# Designing a nanobody against a DUSAM domain

The target was a DUSAM domain-containing protein from Myxococcaceae, possibly one domain of a longer chain. Its site was a largely helical surface with both polar and aliphatic side chains.

Target sequence: MPDQRDWDAVSDLDRDLRNGTALEITEELRDLLRRTAVDVAIPAAEAERALQREADAATLTTEVARRIREGSRRLSRALTESTRRQEAGDMNGARQALRDAQAVEVVPLYVDIAQIQLESLDGD

Starting nanobody (VHH): QVQLVESGGGLVQAEGSLRLSCLVSGDVSSPIAMGWYRQAPGKQREFVARIFSDDSTDYADSVRGRFTISKDNSKKTLYLQMGSLQPEDTAVYYCRLLSSRDYWGQGTQVTVSS

The predicted pose of the binder on its target:
Amino acid sequence: MPDQRDWDAVSDLDRDLRNGTALEITEELRDLLRRTAVDVAIPAAEAERALQREADAATLTTEVARRIREGSRRLSRALTESTRRQEAGDMNGARQALRDAQAVEVVPLYVDIAQIQLESLDGD
Amino acid sequence: QVQLVESGGGLVQAEGSLRLSCLVSGDVSSPIAMGWYRQAPGKQREFVARIFSDDSTDYADSVRGRFTISKDNSKKTLYLQMGSLQPEDTAVYYCRLLSSRDYWGQGTQVTVSS
């Protein structure tokens, strides 16, 4: 299960990069990016290659942060739409909203949450 | 285990303000987002605002610029500051917590008189 402090840290680093702060490659940063790359389904070998150069590590940081941010927004919008359809009596549409988000999602945590929500609808 | 309890609703005149609170009790792991929804009589529940764990926010167009969502993690509390209230904002307001499970509060009534 992902560590929220790790995800907060990589998101902060991404913001710093966008504001012009150079990324300093320390062993602490390398460990953070190894863990968070796995959290968002970036292959370990790809992450290791990116850690060899500052520019590639910056790109990895941005991609990890992007997957976290975009995935959470996608899931939250899907749940909002699913709830709206349920309230309107459209249970098939409510399920489809969640399946559509799940089908394009790569982050394992967000896939799992969508699945839990789908199973909750089937138990009705 | 996890419970959400809203408070701060009431009767207010148009153009007035209210602050809603949502207290989270219980042990929550891996929160994704918290938010507010509302339901007027005879209408579908609609999204109002949400805040993500990175403190970024999202608002429905009908409330953007008038409502502000915020959180205080030390108090385990979500807030909705509502300003420039109009009669069409009258609804039951619900707190929602998205984590590995999806939790809803019981709701608090907001009534805006003209």

Numbering runs sequentially along each chain, without an antibody scheme. Structures and outcomes alike were computed, so every statement about binding is a prediction from a modelled interface.

Initially, the binder's CDR2 loop lay against target Ser72, Arg73, Ser76 and Thr80, while CDR3 reached Leu79, Thr83 and Gln117. Each mutant was compared with the template, the best design up to that point. All mutations were in the binder.

## CDR3 and its neighbouring loops

Ser100→Arg, in CDR3, gave much higher predicted affinity. Serine had only grazed target Ile113 and Ile116. Arginine packed against both, reached target Met1, and formed a backbone hydrogen bond with target Gln117. Its long aliphatic stem probably suited this nonpolar patch. The mutant became the template.

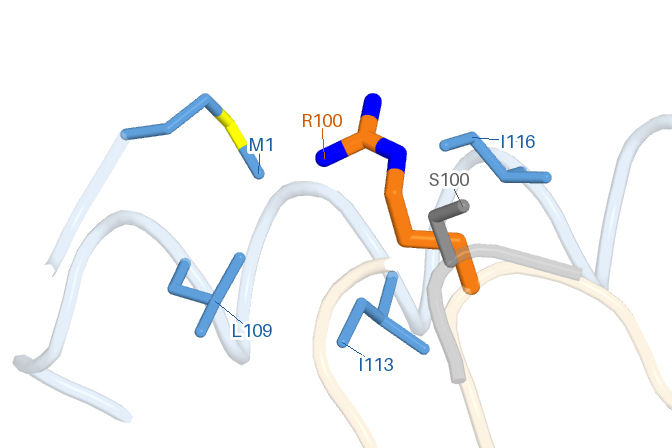
Ser100→Arg near target Met1, Leu109, Ile113 and Ile116, with the old side chain gray, the new one orange and target residues blue. Only one of the repeated predictions is pictured each time, with dashes for its possible hydrogen bonds; the text counts only contacts that most of the models share.

With Arg96→His, Leu98→His and Arg100→Leu together in CDR3, predicted affinity was far lower. The original residues had hydrogen-bonded to target Thr83, packed on target Ser76 and covered the isoleucine patch, respectively. The mutant could not be placed reliably, and no single mutation could be blamed.

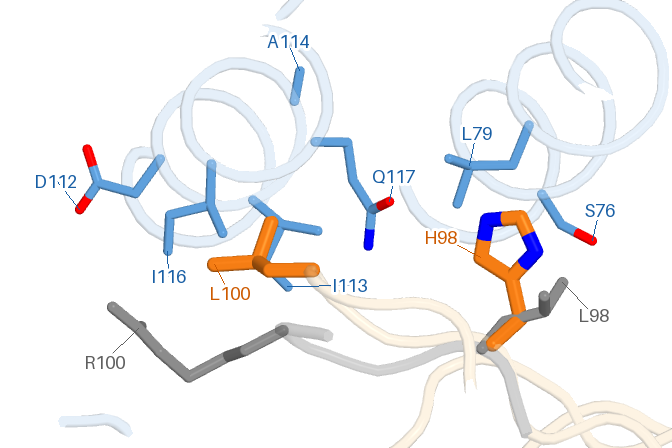
Arg100→Leu and Leu98→His, overlaid on the template's pose, near target Ser76, Leu79, Ile113, Ile116 and Gln117.

Pairing Ser30→Gly in CDR1 with Arg50→Gln in CDR2 lowered predicted affinity. Glycine gave up serine's packing on target Leu109. Glutamine removed a positive charge near target Arg77 and still hydrogen-bonded to Ser76, but no longer to Thr80, which binder Arg96 picked up. The lost contacts may have outweighed any relief from repulsion.

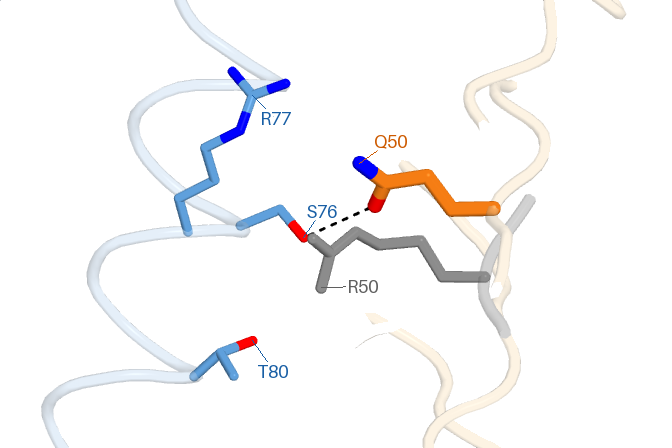
Arg50→Gln beside target Ser76, Arg77 and Thr80.

Predicted affinity was much lower for Asp58→Tyr, in CDR2, combined with Arg100→Leu. This removed both aspartate's salt bridge with target Arg77 and the arginine lying over the isoleucines. Either loss could have mattered, and no dependable pose emerged.

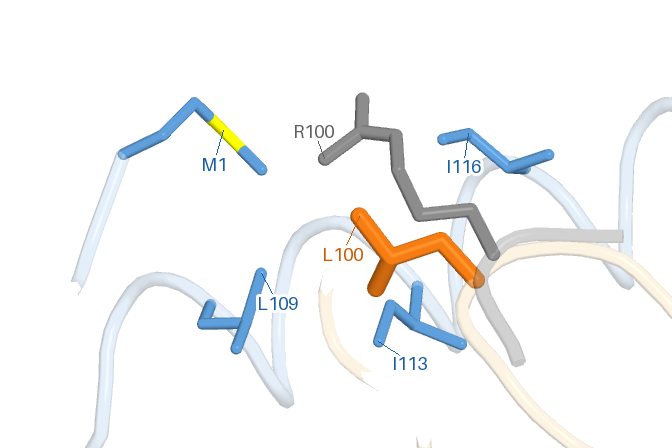
Arg100→Leu, overlaid on the template's pose, near target Met1, Leu109, Ile113 and Ile116.

## CDR2 and the base of CDR3

Phe52→Met alone left predicted affinity far lower. The CDR2 ring had rested on target Ser72, Arg73 and Ser76, whereas the mutant's binding position was uncertain. With these neighbours, flexible methionine apparently could not replace a broad, rigid ring.

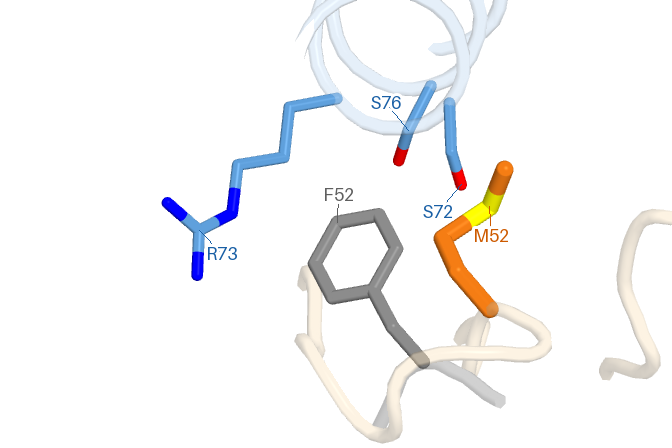
Phe52→Met beside target Ser72, Arg73 and Ser76.

Ser56→Tyr, further along CDR2, also lowered predicted affinity sharply. Serine had hydrogen-bonded to target Arg73, but tyrosine merely brushed Thr80 in a shifted pose. Despite new contacts elsewhere, binder Ile32 left target Ser72 and binder Tyr37 lost its bond to Thr80. This template may have accommodated the ring poorly.

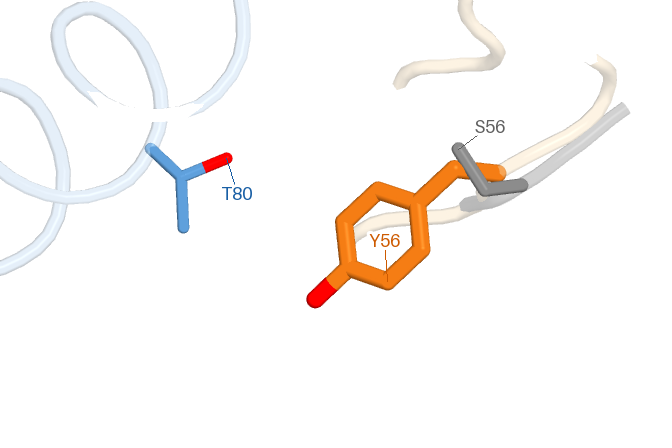
Ser56→Tyr near target Thr80, with the old binder overlaid on the new pose.

For Arg96→Glu, at the base of CDR3, predicted affinity was far below the template's. Arginine had hydrogen-bonded to target Thr83, while the shorter, oppositely charged glutamate found no lasting partner. The salt bridge from framework Arg45 to target Glu87 also disappeared.

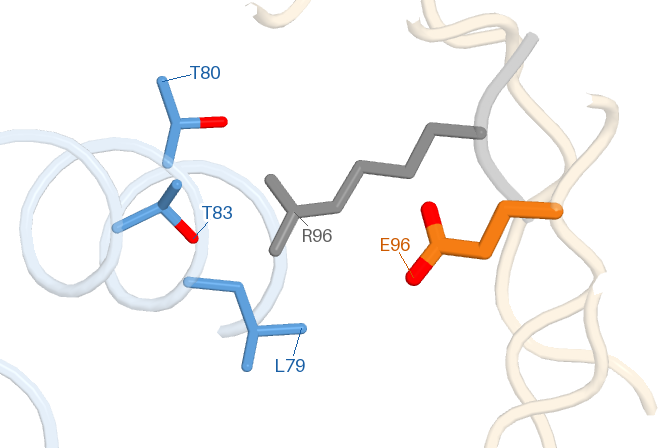
Arg96→Glu near target Leu79, Thr80 and Thr83.

The combination of Phe52→Asp, Arg96→Ser and Ser99→Leu had much lower predicted affinity. It removed the ring on target Ser72, Arg73 and Ser76 and the bond to Thr83, and enlarged a CDR3 residue that had scarcely met Ile113 and Gln117. Without a credible pose, the effects could not be separated.

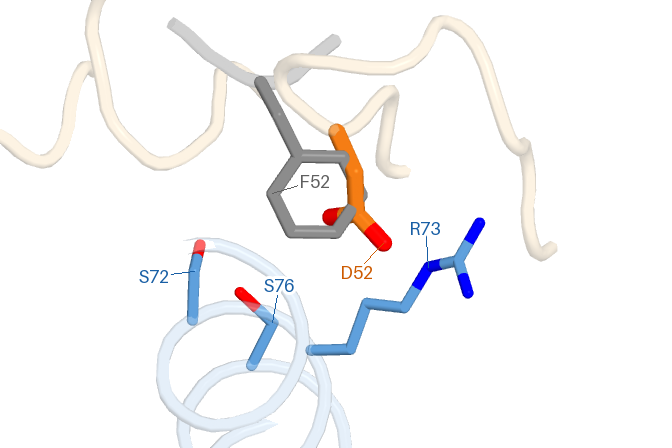
Phe52→Asp beside target Ser72, Arg73 and Ser76.

Arg96→Gln likewise produced far lower predicted affinity. Glutamine lost the bond to target Thr83 and only skimmed Gln117. Binder Arg45 and Arg50 also lost their links to target Glu87 and Ser76. Since a neutral replacement fared badly too, arginine's reach or positive charge probably mattered.

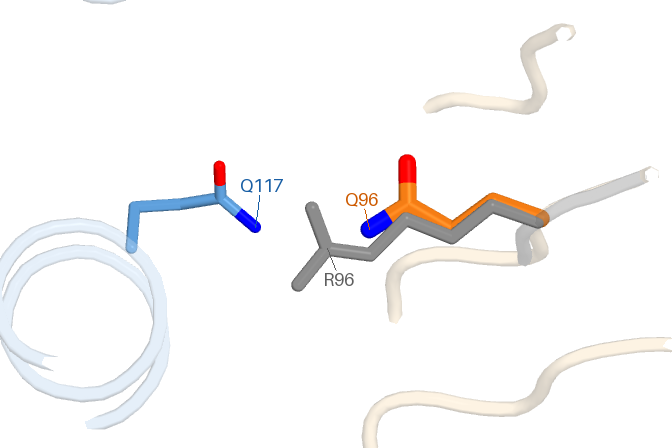
Arg96→Gln near target Gln117, with the old binder overlaid on the new pose.

When Phe52→Met, Ser56→Tyr and Leu98→Met were made together, predicted affinity was higher, and this mutant became the template. Met52 exchanged contact with target Arg73 for Leu75, keeping Ser72 and Ser76. Tyr56 replaced serine's bond to Arg73 with packing on Arg73 and Ser76 and a hydrogen bond to Arg77. At position 98, contact moved from target Ser76 to Leu79 and Gln117. Binder Ser30 gained a bond to the backbone of target Pro2, although the framework lost its bond to Thr80 and its salt bridge with Glu87.

The first two mutations had each been very unfavourable alone. Perhaps methionine at 52 made room for tyrosine, but the contribution of Met98 was not isolated.

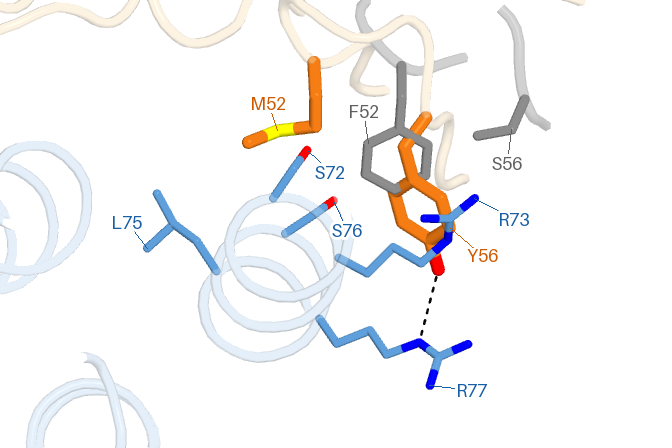
Phe52→Met and Ser56→Tyr among target Ser72, Arg73, Leu75, Ser76 and Arg77.

## The CDR1 and CDR3 flanks

Ile32→Tyr in CDR1 with Arg101→Gly in CDR3 gave higher predicted affinity, and both were carried forward. Isoleucine had packed on target Tyr110 and Ile113, yet tyrosine only lightly touched Gln4 and Ile113. Glycine grazed target Ile116 where arginine had made no consistent contact, and binder Arg100 stopped packing on Asp112 and Ile116. The benefit may have been indirect: binder Ser29 gained a backbone-to-backbone bond with target Gln4, and binder Pro31 settled on Pro2 and Gln4.

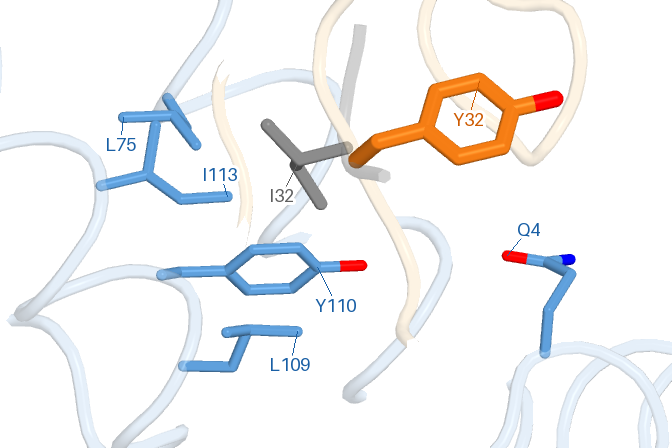
Ile32→Tyr near target Gln4, Leu75, Leu109, Tyr110 and Ile113.

## The CDR2 face and its surroundings

Predicted affinity was lower with Tyr56→Gly. Having no side chain, glycine supplied neither the packing on target Arg73 and Ser76 nor the bond to Arg77, suggesting that tyrosine was useful in this template. Framework Gln44 also lost its bond to the backbone of target Glu87.

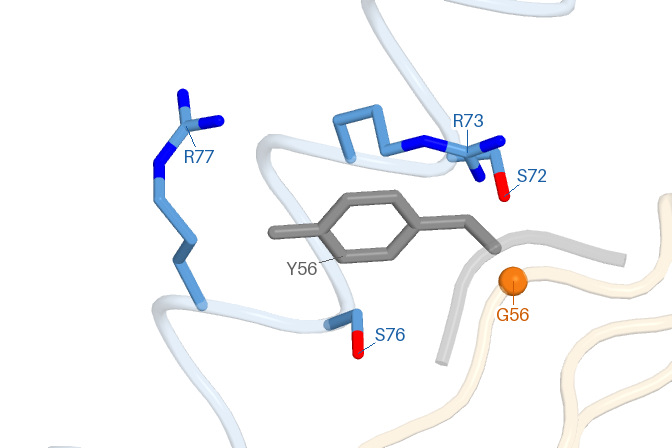
Tyr56→Gly beside target Ser72, Arg73, Ser76 and Arg77.

Ser53→Gly, Tyr56→Phe and Asp58→Phe together made predicted affinity much lower. The binder lost their respective hydrogen bonds to target Gln4, Arg77 and Thr80, along with framework bonds to Glu87. Both new rings packed against the target, Phe58 reaching Thr83 and Arg84, but nonpolar contact apparently did not compensate on this polar face.

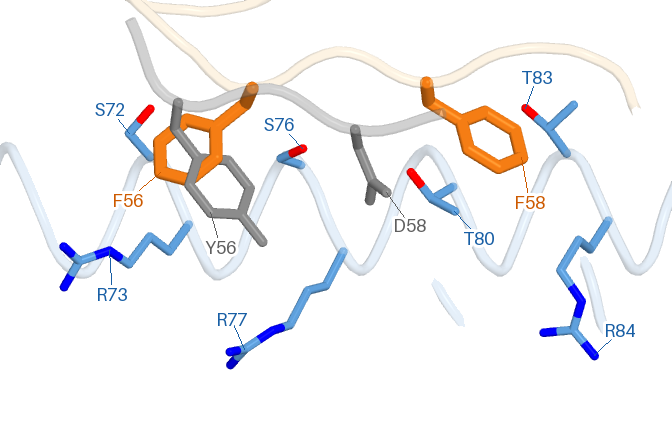
Tyr56→Phe and Asp58→Phe along target Arg73, Ser76, Arg77, Thr80, Thr83 and Arg84.

Arg50→His left predicted affinity about the same, and the template stayed. Histidine kept a hydrogen bond to target Ser76 and packing on Ser76 and Leu79, but dropped the bonds to Thr80 and the Ser76 backbone. The bonds from binder Tyr56 to target Arg77 and from binder Gln44 to target Glu87 also vanished, so these seemed dispensable here.

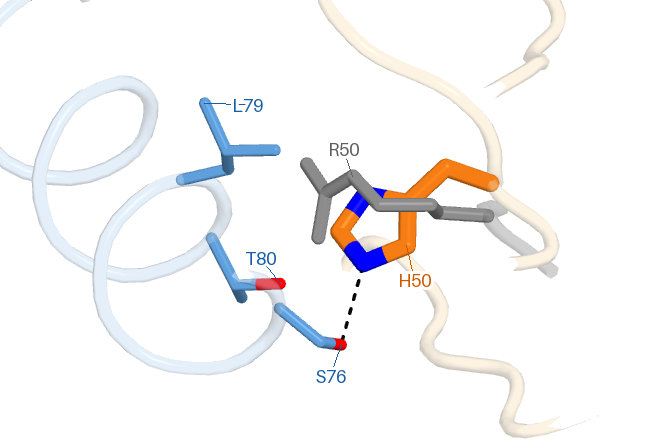
Arg50→His beside target Ser76, Leu79 and Thr80.

A mutant carrying Met52→Phe, Tyr56→Asp and Met98→Leu had far lower predicted affinity. In a shifted pose, Phe52 traded target Leu75 for Arg73, and Asp56 formed a salt bridge with Arg73. Leu98 packed on target Ser76, whereas methionine had covered Leu79, Ile113 and Ile116. CDR1 also lost contacts with target Pro2, Gln4 and Trp7. The new salt bridge evidently did not offset these losses.

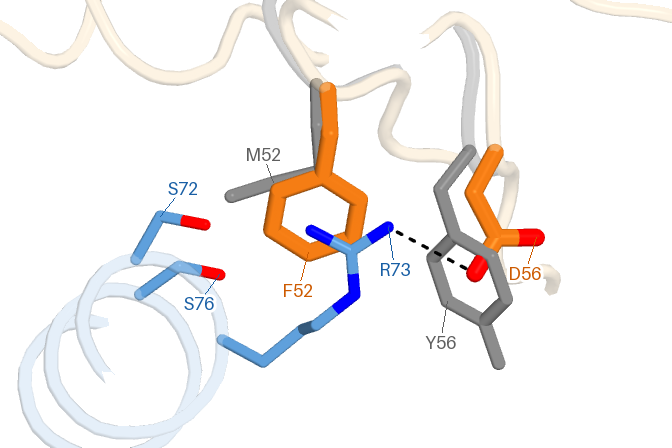
Met52→Phe and Tyr56→Asp near target Ser72, Arg73 and Ser76, with the old binder overlaid on the new pose.

Asp58→Gln with Arg96→Tyr brought predicted affinity sharply lower. Glutamine retained the hydrogen bond to target Thr80 and added one to Ser76. Tyrosine, however, had no stable contact where arginine had been bonding to target Gln117. The pose moved, and CDR1 lost contacts with target Pro2 and Gln4. This fitted the earlier sensitivity of position 96, though the two mutations could not be disentangled.

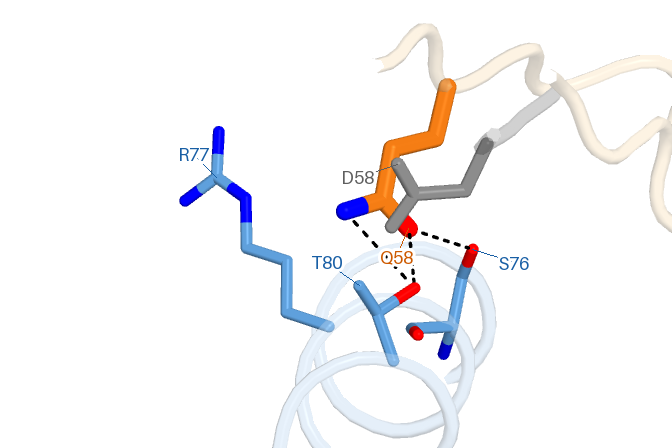
Asp58→Gln beside target Ser76, Arg77 and Thr80.

On its own, Tyr56→Asp gave lower predicted affinity. Aspartate made only glancing contact with target Ser72, Arg73 and Ser76, and no salt bridge despite the nearby arginines. As with glycine, the loss of the ring's packing was a likely cause.

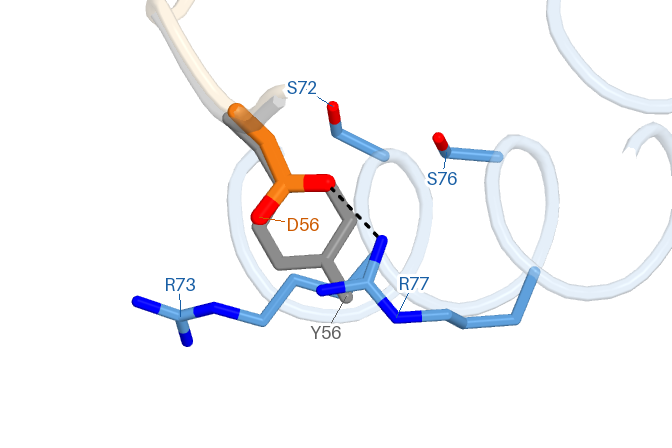
Tyr56→Asp near target Ser72, Arg73, Ser76 and Arg77.

Predicted affinity was essentially unchanged by Met98→Ile, which was not kept. Isoleucine gave up target Leu79 but still packed on Ile113 and Ile116, suggesting that either hydrophobic side chain could serve this patch.

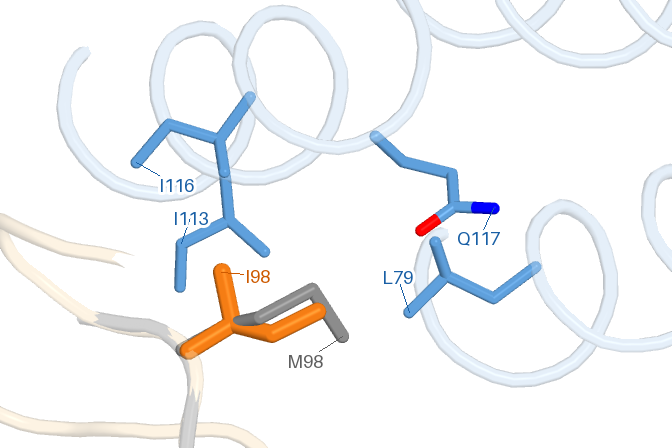
Met98→Ile near target Leu79, Ile113, Ile116 and Gln117.

With Ser30→Gln, Pro31→Trp and Tyr56→Gln, predicted affinity was much lower. Gln30 packed on target Pro2 and Gln4 but lost serine's bond to the Pro2 backbone. Proline had nestled among target Pro2, Asp3, Gln4, Trp7 and Leu109, whereas tryptophan hardly reached Gln4. Gln56 retained only the packing on target Arg73. Poorer fit in both loops may have contributed.

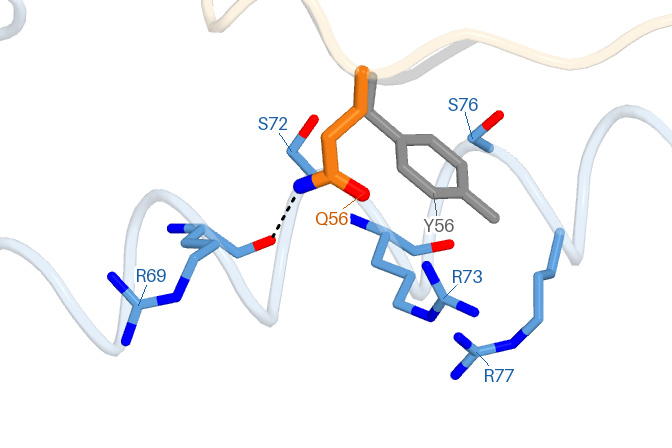
Tyr56→Gln near target Arg69, Ser72, Arg73, Ser76 and Arg77.

## The interface as a whole

The best design carried Ile32→Tyr, Phe52→Met, Ser56→Tyr, Leu98→Met, Ser100→Arg and Arg101→Gly. Its predicted affinity was far higher than the starting nanobody's, and its interface was modelled with confidence.

Final sequence: QVQLVESGGGLVQAEGSLRLSCLVSGDVSSPYAMGWYRQAPGKQREFVARIMSDDYTDYADSVRGRFTISKDNSKKTLYLQMGSLQPEDTAVYYCRLMSRGDYWGQGTQVTVSS

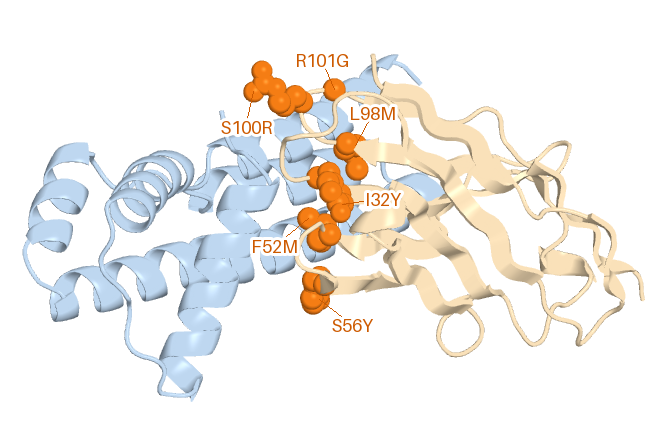
The final complex, with the target pale blue, the binder pale orange and side chains that differ from the start as orange spheres.

In CDR3, the predictions favoured arginine at 96, which finally bonded to target Gln117, and a hydrophobic methionine or isoleucine at 98 over target Ile113 and Ile116. They also favoured arginine at 100, reaching target Met1.

In CDR2, they favoured Met52 and Tyr56 against target Ser72 to Arg77, but only when introduced together and alongside Met98. Position 50 accepted arginine or histidine, both able to pack and hydrogen-bond at target Ser76. On less direct evidence, the predictions favoured polar Ser53 and Asp58 facing target Gln4 and Thr80, and compact Ser30 and Pro31 at the target's N-terminus.

They argued against replacing Arg96, shrinking Tyr56 once it was seated, and trading several hydrogen-bonding groups for nonpolar ones along the polar helical face.